# Fitting a nanobody to a bacterial integron cassette protein

The starting design is a 121-residue nanobody that lays its CDR3 loop along the target, a bacterial integron gene cassette protein. Every structure and binding effect described here is a computed prediction, however plausible, and none has been measured.

Target sequence: MKIISVIPLEGYKIRVRFEDGIEGVADLSSLVGRGVFARFADAAYFNQAFINPETDTVTWPGNLDICPDSLYEEITGKKIFGVSADKRRTA

Starting nanobody: QVQLVESGGGLVQPGGSLRLSCAASGILISDGEMGWYRQAPGKQRELVARSEGPEETFYADSVKGRFTISRDNDKSTVYLQMNSLKPEDTAVYYCNIDFNDGDTKFHFRSWGQGTQVTVSS

Modelled complex:
């Protein structure tokens, strides 16, 4: 699944639009301050989310990204048929 | 902050071998799944190999029997041994770590900067 746009929102949320035209909001606030996500507490860093054109993923500076299929499944409540078992194996 | 640094790429003749290394900092590699991916110009990034558990590995069909992924937890490093290299293996190779920090529903990955592998006579 490809993501074509991302907009960081207040409260550590992101609005995303998928290539199929579906839009939704993912709430990332529960990660803030936890281990590898310590940098999310810096709103200036969090707000630098962008679409990496090499992978079509929501990415932050320092090459941290989110699996697009996991975003799609969480936002839509749908499973990507045949892909959910292999989400870890996609780029 | 998680950082991954790939090394070991270069120019090699068909049939040759290379060993890629990926050094990790800011995370215990035993806590995550490590992977090698590759991307040729104008193509999508594709999976090469993953270390998914202590004895659980996965290889793309195109590299099975030629490539071997391994870990050294004491050095915080994952390796890709590439044997019998072909021109089709030419790409930038990226390592990643796929991690789940607690009760998150999202699969986050941290990627390296990539290392170029060129297989040409």
């Amino acid at each position: 699944m490809k993501i074509i746009s991302v907009i960081p929102l207040e409260g550590y949320k992101i609005r995303v639009r998928f290539e199929d035209g579906i839009e939704g909001v993912a709430d990332l606030s529960s990660l803030v301050g936890r281990g590898v996500f310590a940098r999310f507490a810096d709103a200036a860093y969090f707000n630098q989310a962008f679409i990496n054109p090499e992978t079509d993923t929501v990415t932050w500076p320092g090459n941290l990204d989110i699996c697009p299929d996991s975003l799609y499944e969480e936002i839509t409540g749908k499973k990507i048929f045949g892909v959910s078992a292999d989400k870890r194996r996609t780029a | 902050q998680v950082q991954l640094v790939e090394s070991g790429g270069g120019l090699v003749q068909p049939g040759g071998s290379l060993r890629l290394s990926c050094a990790a900092s800011g995370i215990l590699i035993s806590d995550g799944e490590m992977g090698w991916y590759r991307q040729a110009p104008g193509k999508q990034r594709e999976l090469v190999a993953r270390s998914e558990g202590p004895e659980e590995t996965f290889y793309a069909d195109s590299v099975k029997g030629r490539f071997t992924i391994s870990r050294d937890n004491d050095k915080s490093t994952v390796y890709l041994q590439m044997n019998s290299l072909k021109p089709e293996d030419t790409a930038v190779y990226y390592c990643n770590i796929d991690f789940n920090d607690g009760d998150t529903k999202f699969h986050f990955r941290s990627w390296g900067q990539g290392t170029q592998v060129t297989v040409s006579s």

Residues are numbered sequentially along each chain, without an antibody numbering scheme. The binder's His107, Arg109 and Trp111 make backbone hydrogen bonds to the target's Cys67, Asp65 and Asn63, much like an added strand. Between them, binder Phe108 points into a hydrophobic pocket. CDR1, CDR2 and framework side chains meet the target's tail, from Arg88 to Ala91.

Each step modifies the incumbent, the best design so far, and is judged against it. Replacements are carried forward only when they improve on it. Replaced residues always belong to the binder.

## The pocket and its surroundings

The first step is Phe108Lys. The phenylalanine sits among the target's Leu28, Leu31, Phe37, Phe40, Trp60, Leu64 and Ile66. The variant is expected to be a much weaker binder, and no reliable pose emerges. Burying a charged amine among nonpolar side chains is probably too costly.

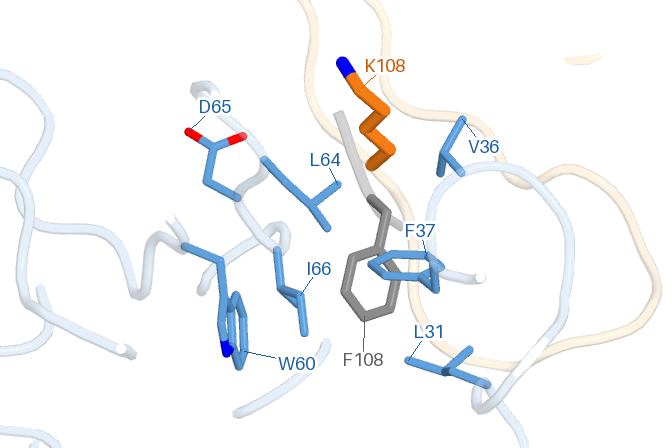
Phe108Lys near target Leu31, Phe37 and Ile66, with the old side chain gray, the new one orange and target residues blue. In every panel, a dashed line is a polar contact in that particular model; the text goes by what most predictions agree on, which may be fewer bonds.

Ser110Asn replaces a serine that only grazes target Asn63 and Leu64. The change is predicted to be neutral. Asparagine hydrogen-bonds to the backbone of target Gly62 and rests on Leu64, but other contacts fade, including a salt bridge from binder Arg45 to target Glu54. Gains and losses may cancel.

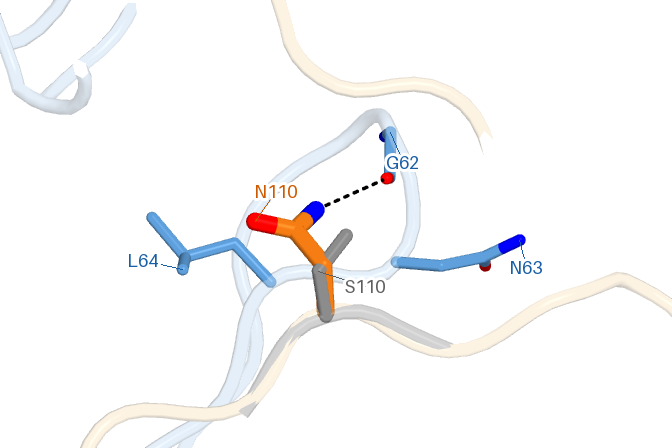
Ser110Asn beside target Gly62, Asn63 and Leu64.

Phe58Leu/Phe99Trp/Phe108Asn changes the rings that contact target Arg89, the Val36/Phe37/Leu64 patch and the pocket, respectively. The combination is predicted to destabilize the complex severely, leaving no trustworthy pose. A small polar amide in the pocket is a natural suspect, although its effect cannot be separated from the others.

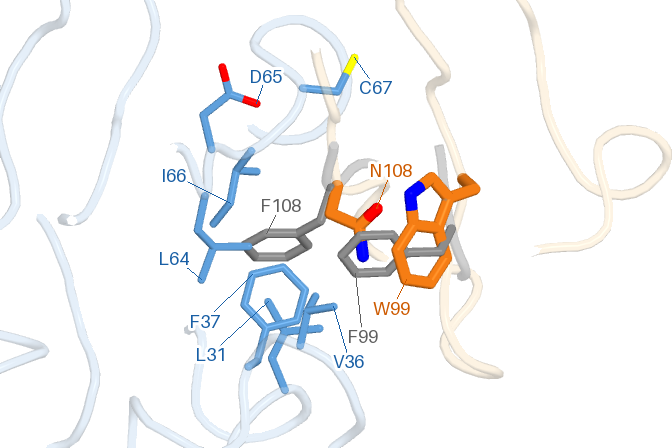
Phe108Asn and Phe99Trp with target Leu31, Val36, Phe37 and Leu64.

Thr104Asn alters a CDR3 residue with no steady hold on the target. Predicted binding is essentially unchanged. Asparagine finds no partner either, so this looks like one exposed polar group standing in for another.

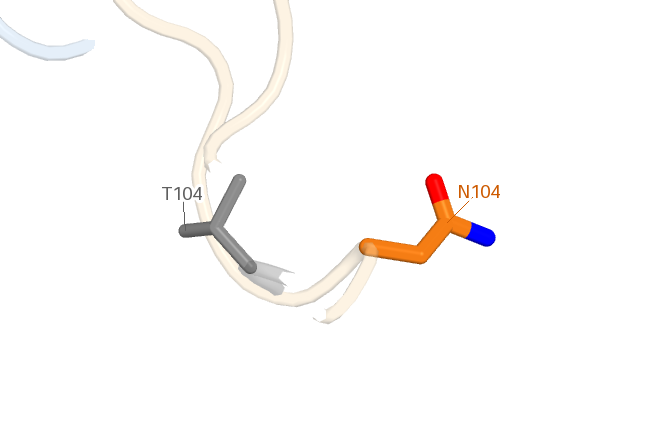
Thr104Asn, with the old binder overlaid on the new pose and no target residue near enough to draw.

## The paired strand and the neighboring helix

Next comes Arg109Val. Besides pairing its backbone with target Asp65, the arginine forms a salt bridge to that residue, lies against Cys67 and hydrogen-bonds to the backbone of Thr90. This replacement is predicted to be strongly deleterious. Valine keeps only the backbone pairing. It has neither the charge nor the reach to link the target's strand and tail, which likely explains the loss.

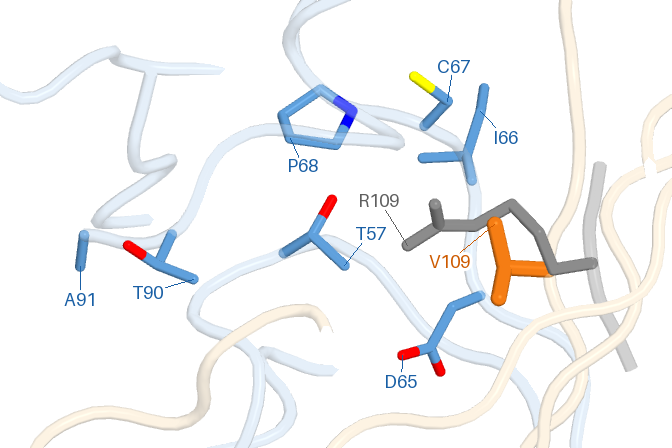
Arg109Val with target Asp65, Cys67 and Thr90.

Phe106Leu replaces a ring that touches target Ala26, Leu28, Leu71 and Glu74. The result is expected to be a stronger binder, and it becomes the incumbent. Leucine stays against the helix at Leu71 and Glu74, gives up Ala26 and Leu28, and reaches Ile66. A smaller, flexible hydrophobe may settle more comfortably here, though contacts also shift at the target's tail.

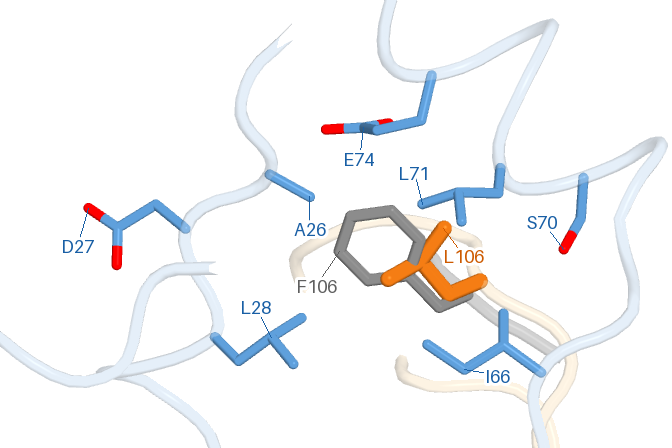
Phe106Leu near target Leu28, Ile66, Leu71 and Glu74.

Phe108Pro returns to the pocket, where the ring now contacts target Leu31, Phe37, Phe40, Leu64 and Ile66. Proline is predicted to destabilize the complex. It reaches only Leu31 and Phe37, suggesting that a nonpolar residue must also be long enough to fill the space. Its rigid backbone may suit the strand poorly too.

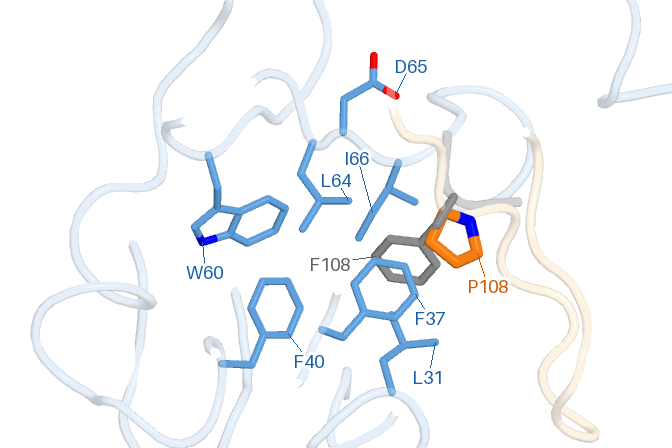
Phe108Pro among target Leu31, Phe37, Phe40, Leu64 and Ile66.

## The rim of the pocket

In the incumbent, binder Asp101 touches target Leu31 and forms a salt bridge with Arg34. Asp101Phe is predicted to make little difference. The ring spreads over target Arg34, Val36 and Phe37, so nonpolar contact appears to compensate for the lost charge pair.

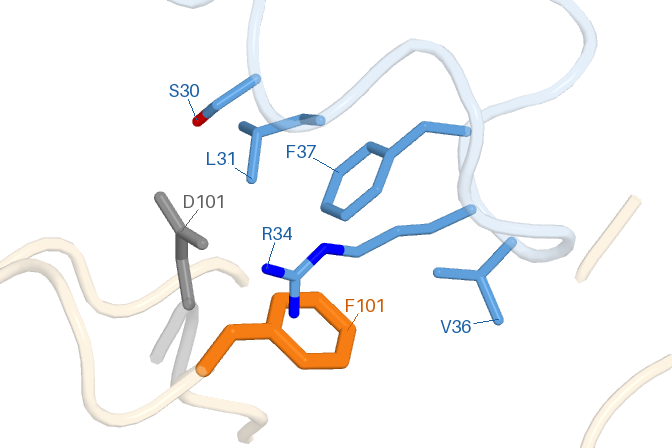
Asp101Phe beside target Leu31, Arg34, Val36 and Phe37.

Thr104Lys lengthens a residue that by now brushes target Asp27, Ser30 and Glu74. The predicted effect is neutral. Lysine hydrogen-bonds to the Asp27 backbone and lies along Glu74, but such contacts probably earn little at an exposed edge where water competes for them.

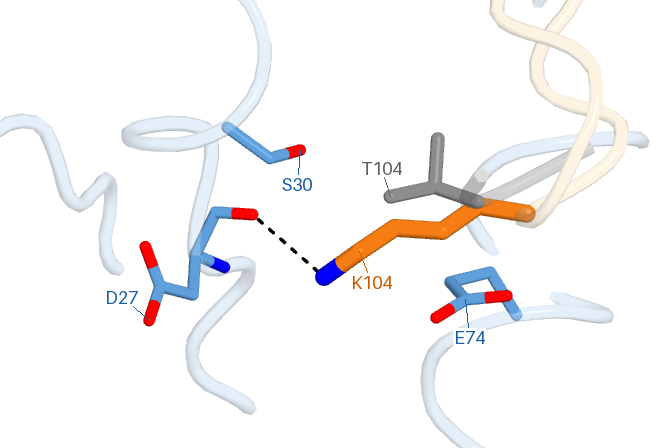
Thr104Lys with target Asp27, Ser30 and Glu74.

The following step is Phe99Leu/Asp101Pro/Ser110Phe. Beforehand, Phe99 rests on target Val36 and Phe37, Asp101 contacts Leu31 and Arg34, and Ser110 hardly reaches Asn63 and Leu64. Together the replacements are predicted to stabilize the complex, and all three enter the incumbent. Leu99 touches target Phe37, Pro101 covers Leu31 and Phe37, and Phe110 lies on Val36 and Leu64. A more continuous nonpolar cover over the rim is a plausible explanation, but no single replacement can claim the gain.

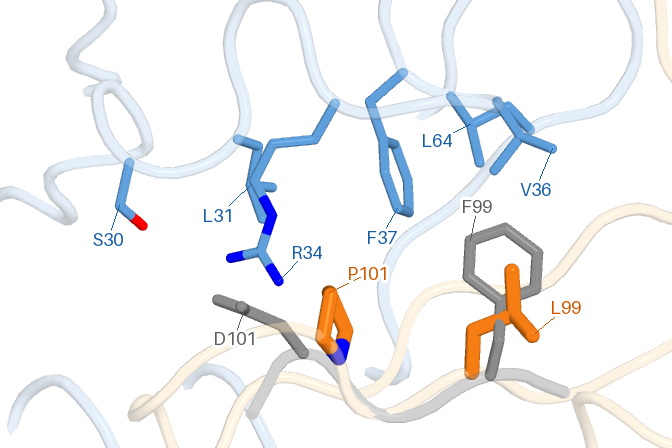
Asp101Pro and Phe99Leu near target Leu31, Arg34, Val36 and Phe37.

Leu99Phe reverses one of these, at the leucine touching target Phe37. The variant is expected to bind about as well, so leucine stays. The restored ring regains target Val36, while binder Phe108 loses touch with Leu28 and Phe40. Either hydrophobe seems to serve, which points to positions 101 and 110, singly or together, as the source of the preceding gain.

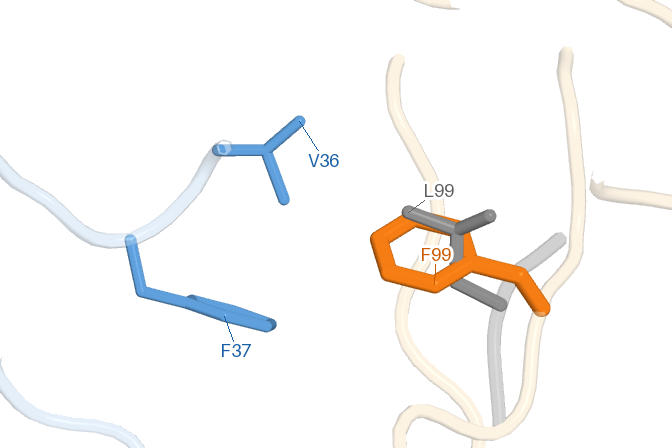
Leu99Phe against target Val36 and Phe37.

## Along the strand toward the target's tail

Lys105Pro/Leu106Ile/Arg109Leu involves a lysine contacting target Glu73 and Glu74, a leucine on Leu71 and Glu74, and the arginine linking Asp65 to the tail. This set is expected to give a weaker binder. Pro105 and Ile106 keep similar neighbors, though the backbone hydrogen bond from 105 disappears. Leu109 retains the strand pairing and Cys67 contact but loses the salt bridge and the Thr90 bond. That echoes Arg109Val, although the other replacements may contribute.

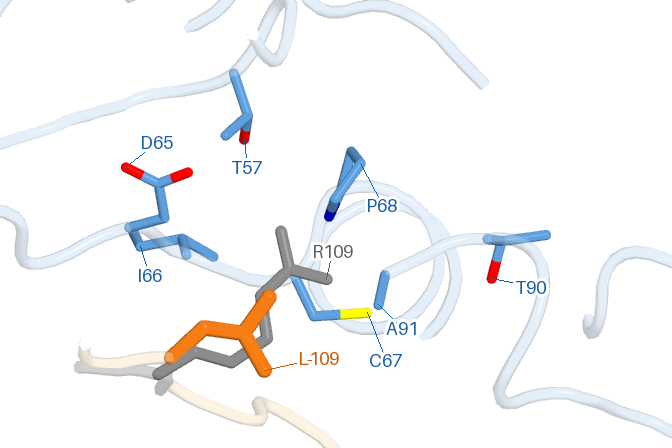
Arg109Leu with target Asp65, Cys67, Thr90 and Ala91.

Leu99Ile/His107Arg/Arg109Lys changes the leucine on target Phe37, the same arginine, and a histidine that hydrogen-bonds through its backbone to Cys67 and Ser70 and through its ring to Arg89. The trio is predicted to be deleterious. Ile99 leaves Phe37 and only skims Val36, while Arg107 keeps the backbone bonds but loses Arg89. Lys109 still reaches Thr90 yet forms no salt bridge with Asp65. Positive charge alone may not substitute for arginine's shape, but the blame could be shared.

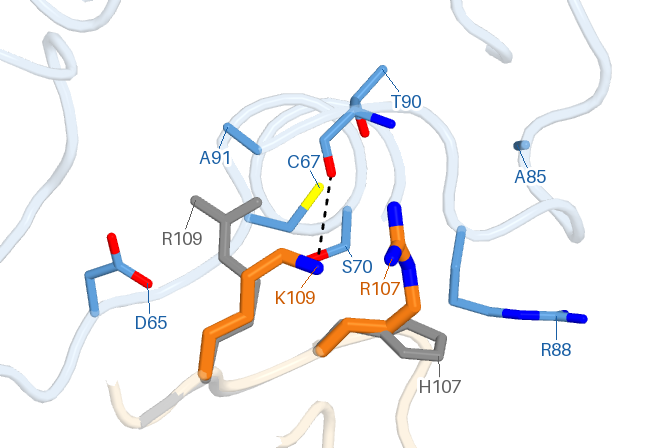
Arg109Lys and His107Arg near target Asp65, Cys67, Ser70 and Thr90.

In Asp98Glu/Thr104Ile/His107Ile, the histidine is replaced along with residues that lightly touch target Arg89 and Glu74, respectively. Predicted binding holds roughly level. Glu98 has no stable contact, Ile104 meets target Leu31, and Ile107 preserves the backbone bonds while resting on Cys67 and Ser70. Those bonds may be what matters at 107.

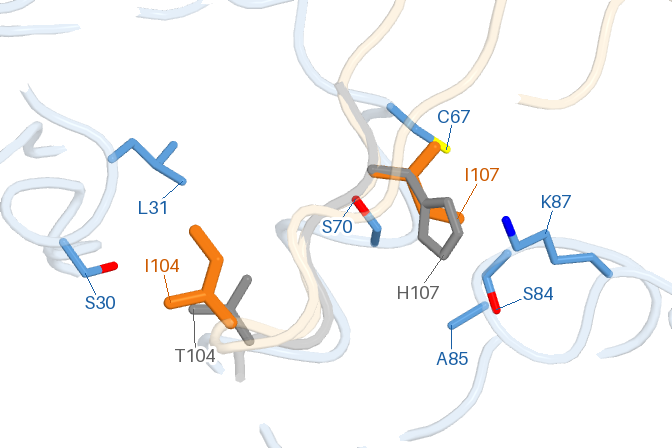
His107Ile and Thr104Ile with target Leu31, Cys67 and Ser70.

Asp98Gln/Thr104Arg/His107Leu starts from the same residues and contacts. It too is predicted to be neutral. Arg104 hydrogen-bonds to target Asp27 and Ser30 and forms a salt bridge with Glu74. Leu107 keeps the backbone bonds and touches target Ala85, which Gln98 just grazes. Again, extra polar contacts at 104 bring no evident reward.

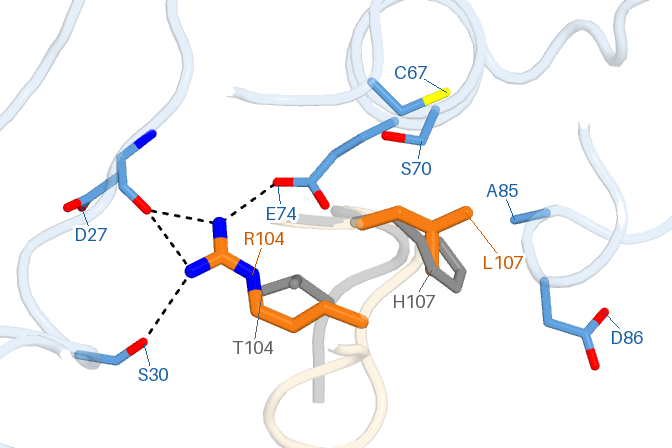
His107Leu and Thr104Arg near target Asp27, Ser30, Ser70, Glu74 and Ala85.

Glu52Pro/Arg109Pro/Phe110Lys replaces a CDR2 glutamate paired with target Arg88, the arginine at Asp65, and the ring on Val36 and Leu64. A far weaker binder is expected, and the modelling settles on no dependable pose. Each change is a possible cause: Pro52 removes a charge pair, Pro109 lacks the backbone NH used in strand pairing, and Lys110 brings charge to a nonpolar patch.

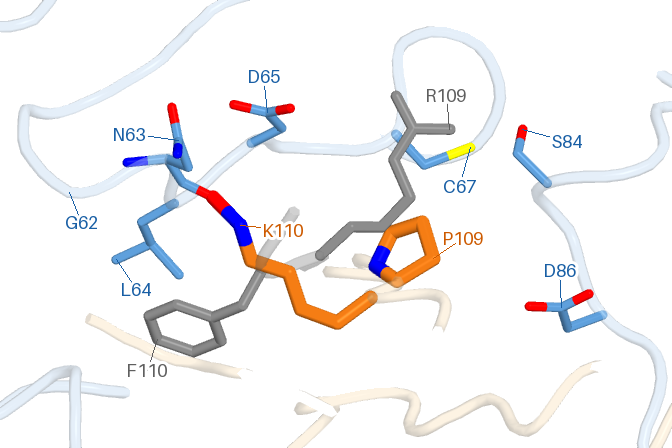
Arg109Pro and Phe110Lys beside target Asn63, Leu64, Asp65 and Cys67.

## The periphery and the center of the interface

Gly26Ser/Phe58Leu/Asp98Glu involves a CDR1 glycine just within reach of target Val36, a CDR2 ring now on Asp86, and the aspartate near Arg89. No appreciable change in binding is predicted. Ser26 remains marginal, Leu58 shifts onto target Arg88, and Glu98 finds no lasting partner. These outer positions seem permissive, which also makes Phe58Leu an unlikely cause of the earlier collapse.

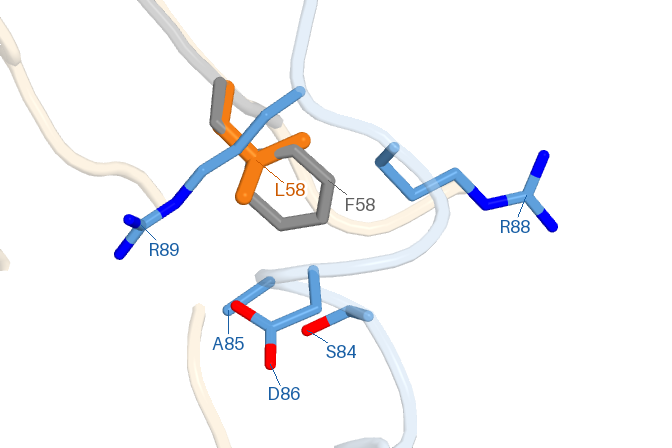
Phe58Leu with target Asp86, Arg88 and Arg89.

Phe108Met replaces the ring enclosed by target Leu28, Leu31, Phe37, Phe40, Leu64 and Ile66. Methionine is predicted to be neutral. It keeps all these neighbors except Leu28, which binder Leu106 picks up. The pocket apparently needs nonpolar bulk and reach, with no strict demand for an aromatic ring.

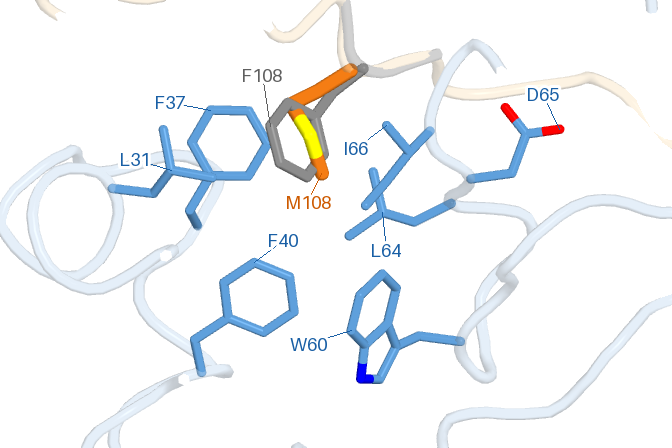
Phe108Met among target Leu31, Phe37, Phe40, Leu64 and Ile66.

His107Ile, on its own, replaces the histidine bonded to target Cys67, Ser70 and Arg89. The complex is predicted to be about as stable as before. Isoleucine loses Arg89 but keeps both backbone bonds and sits against Cys67 and Ser70, supporting the idea that this position works mainly through its backbone.

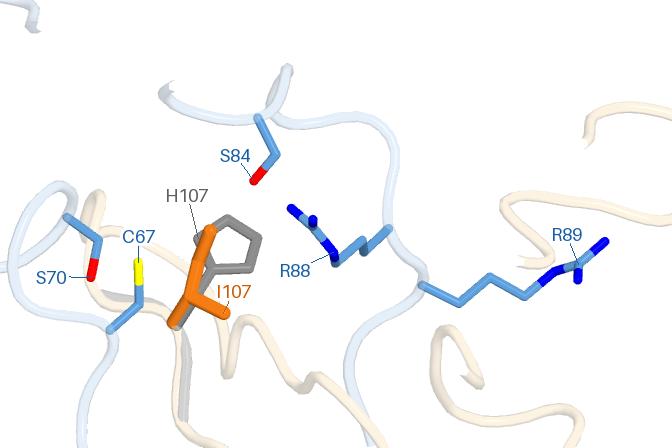
His107Ile near target Cys67, Ser70 and Arg89.

## What the target asks of a binder

The best design overall carries Phe99Leu/Asp101Pro/Phe106Leu/Ser110Phe. It is expected to be a stronger binder than the starting nanobody, and its interface is predicted with confidence.

Final nanobody: QVQLVESGGGLVQPGGSLRLSCAASGILISDGEMGWYRQAPGKQRELVARSEGPEETFYADSVKGRFTISRDNDKSTVYLQMNSLKPEDTAVYYCNIDLNPGDTKLHFRFWGQGTQVTVSS

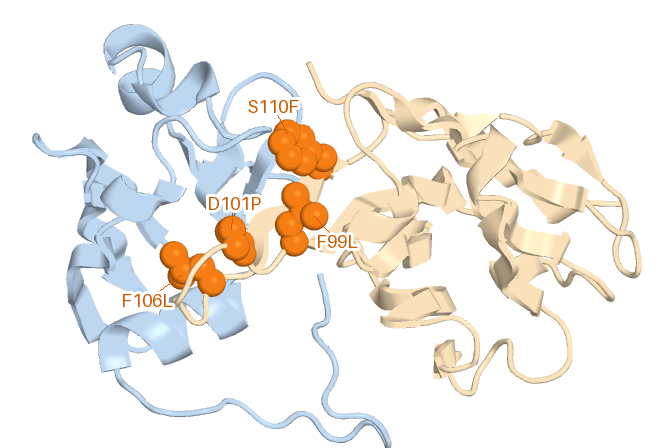
The final complex, with the target pale blue, the binder pale orange and side chains that differ from the start as orange spheres.

The predictions favor a CDR3 that pairs its backbone with the target from Asn63 to Cys67, anchored by binder positions 108 and 109. Position 108 needs a large hydrophobe, phenylalanine or methionine, to fill the pocket. Position 109 does best with arginine, which joins target Asp65 to the Thr90 backbone. Every design lacking it is predicted to be weaker, though only valine is tested alone.

Around these anchors, the predictions favor leucine over phenylalanine at binder position 106, and a nonpolar rim made of leucine or phenylalanine at 99 with Pro101 and Phe110. Position 107 accepts histidine, isoleucine or leucine with its backbone bonds intact, while 26, 58, 98 and 104 tolerate change without evident gain. They argue against charged, polar or short side chains in the pocket, against giving up the arginine, and against proline within the paired strand.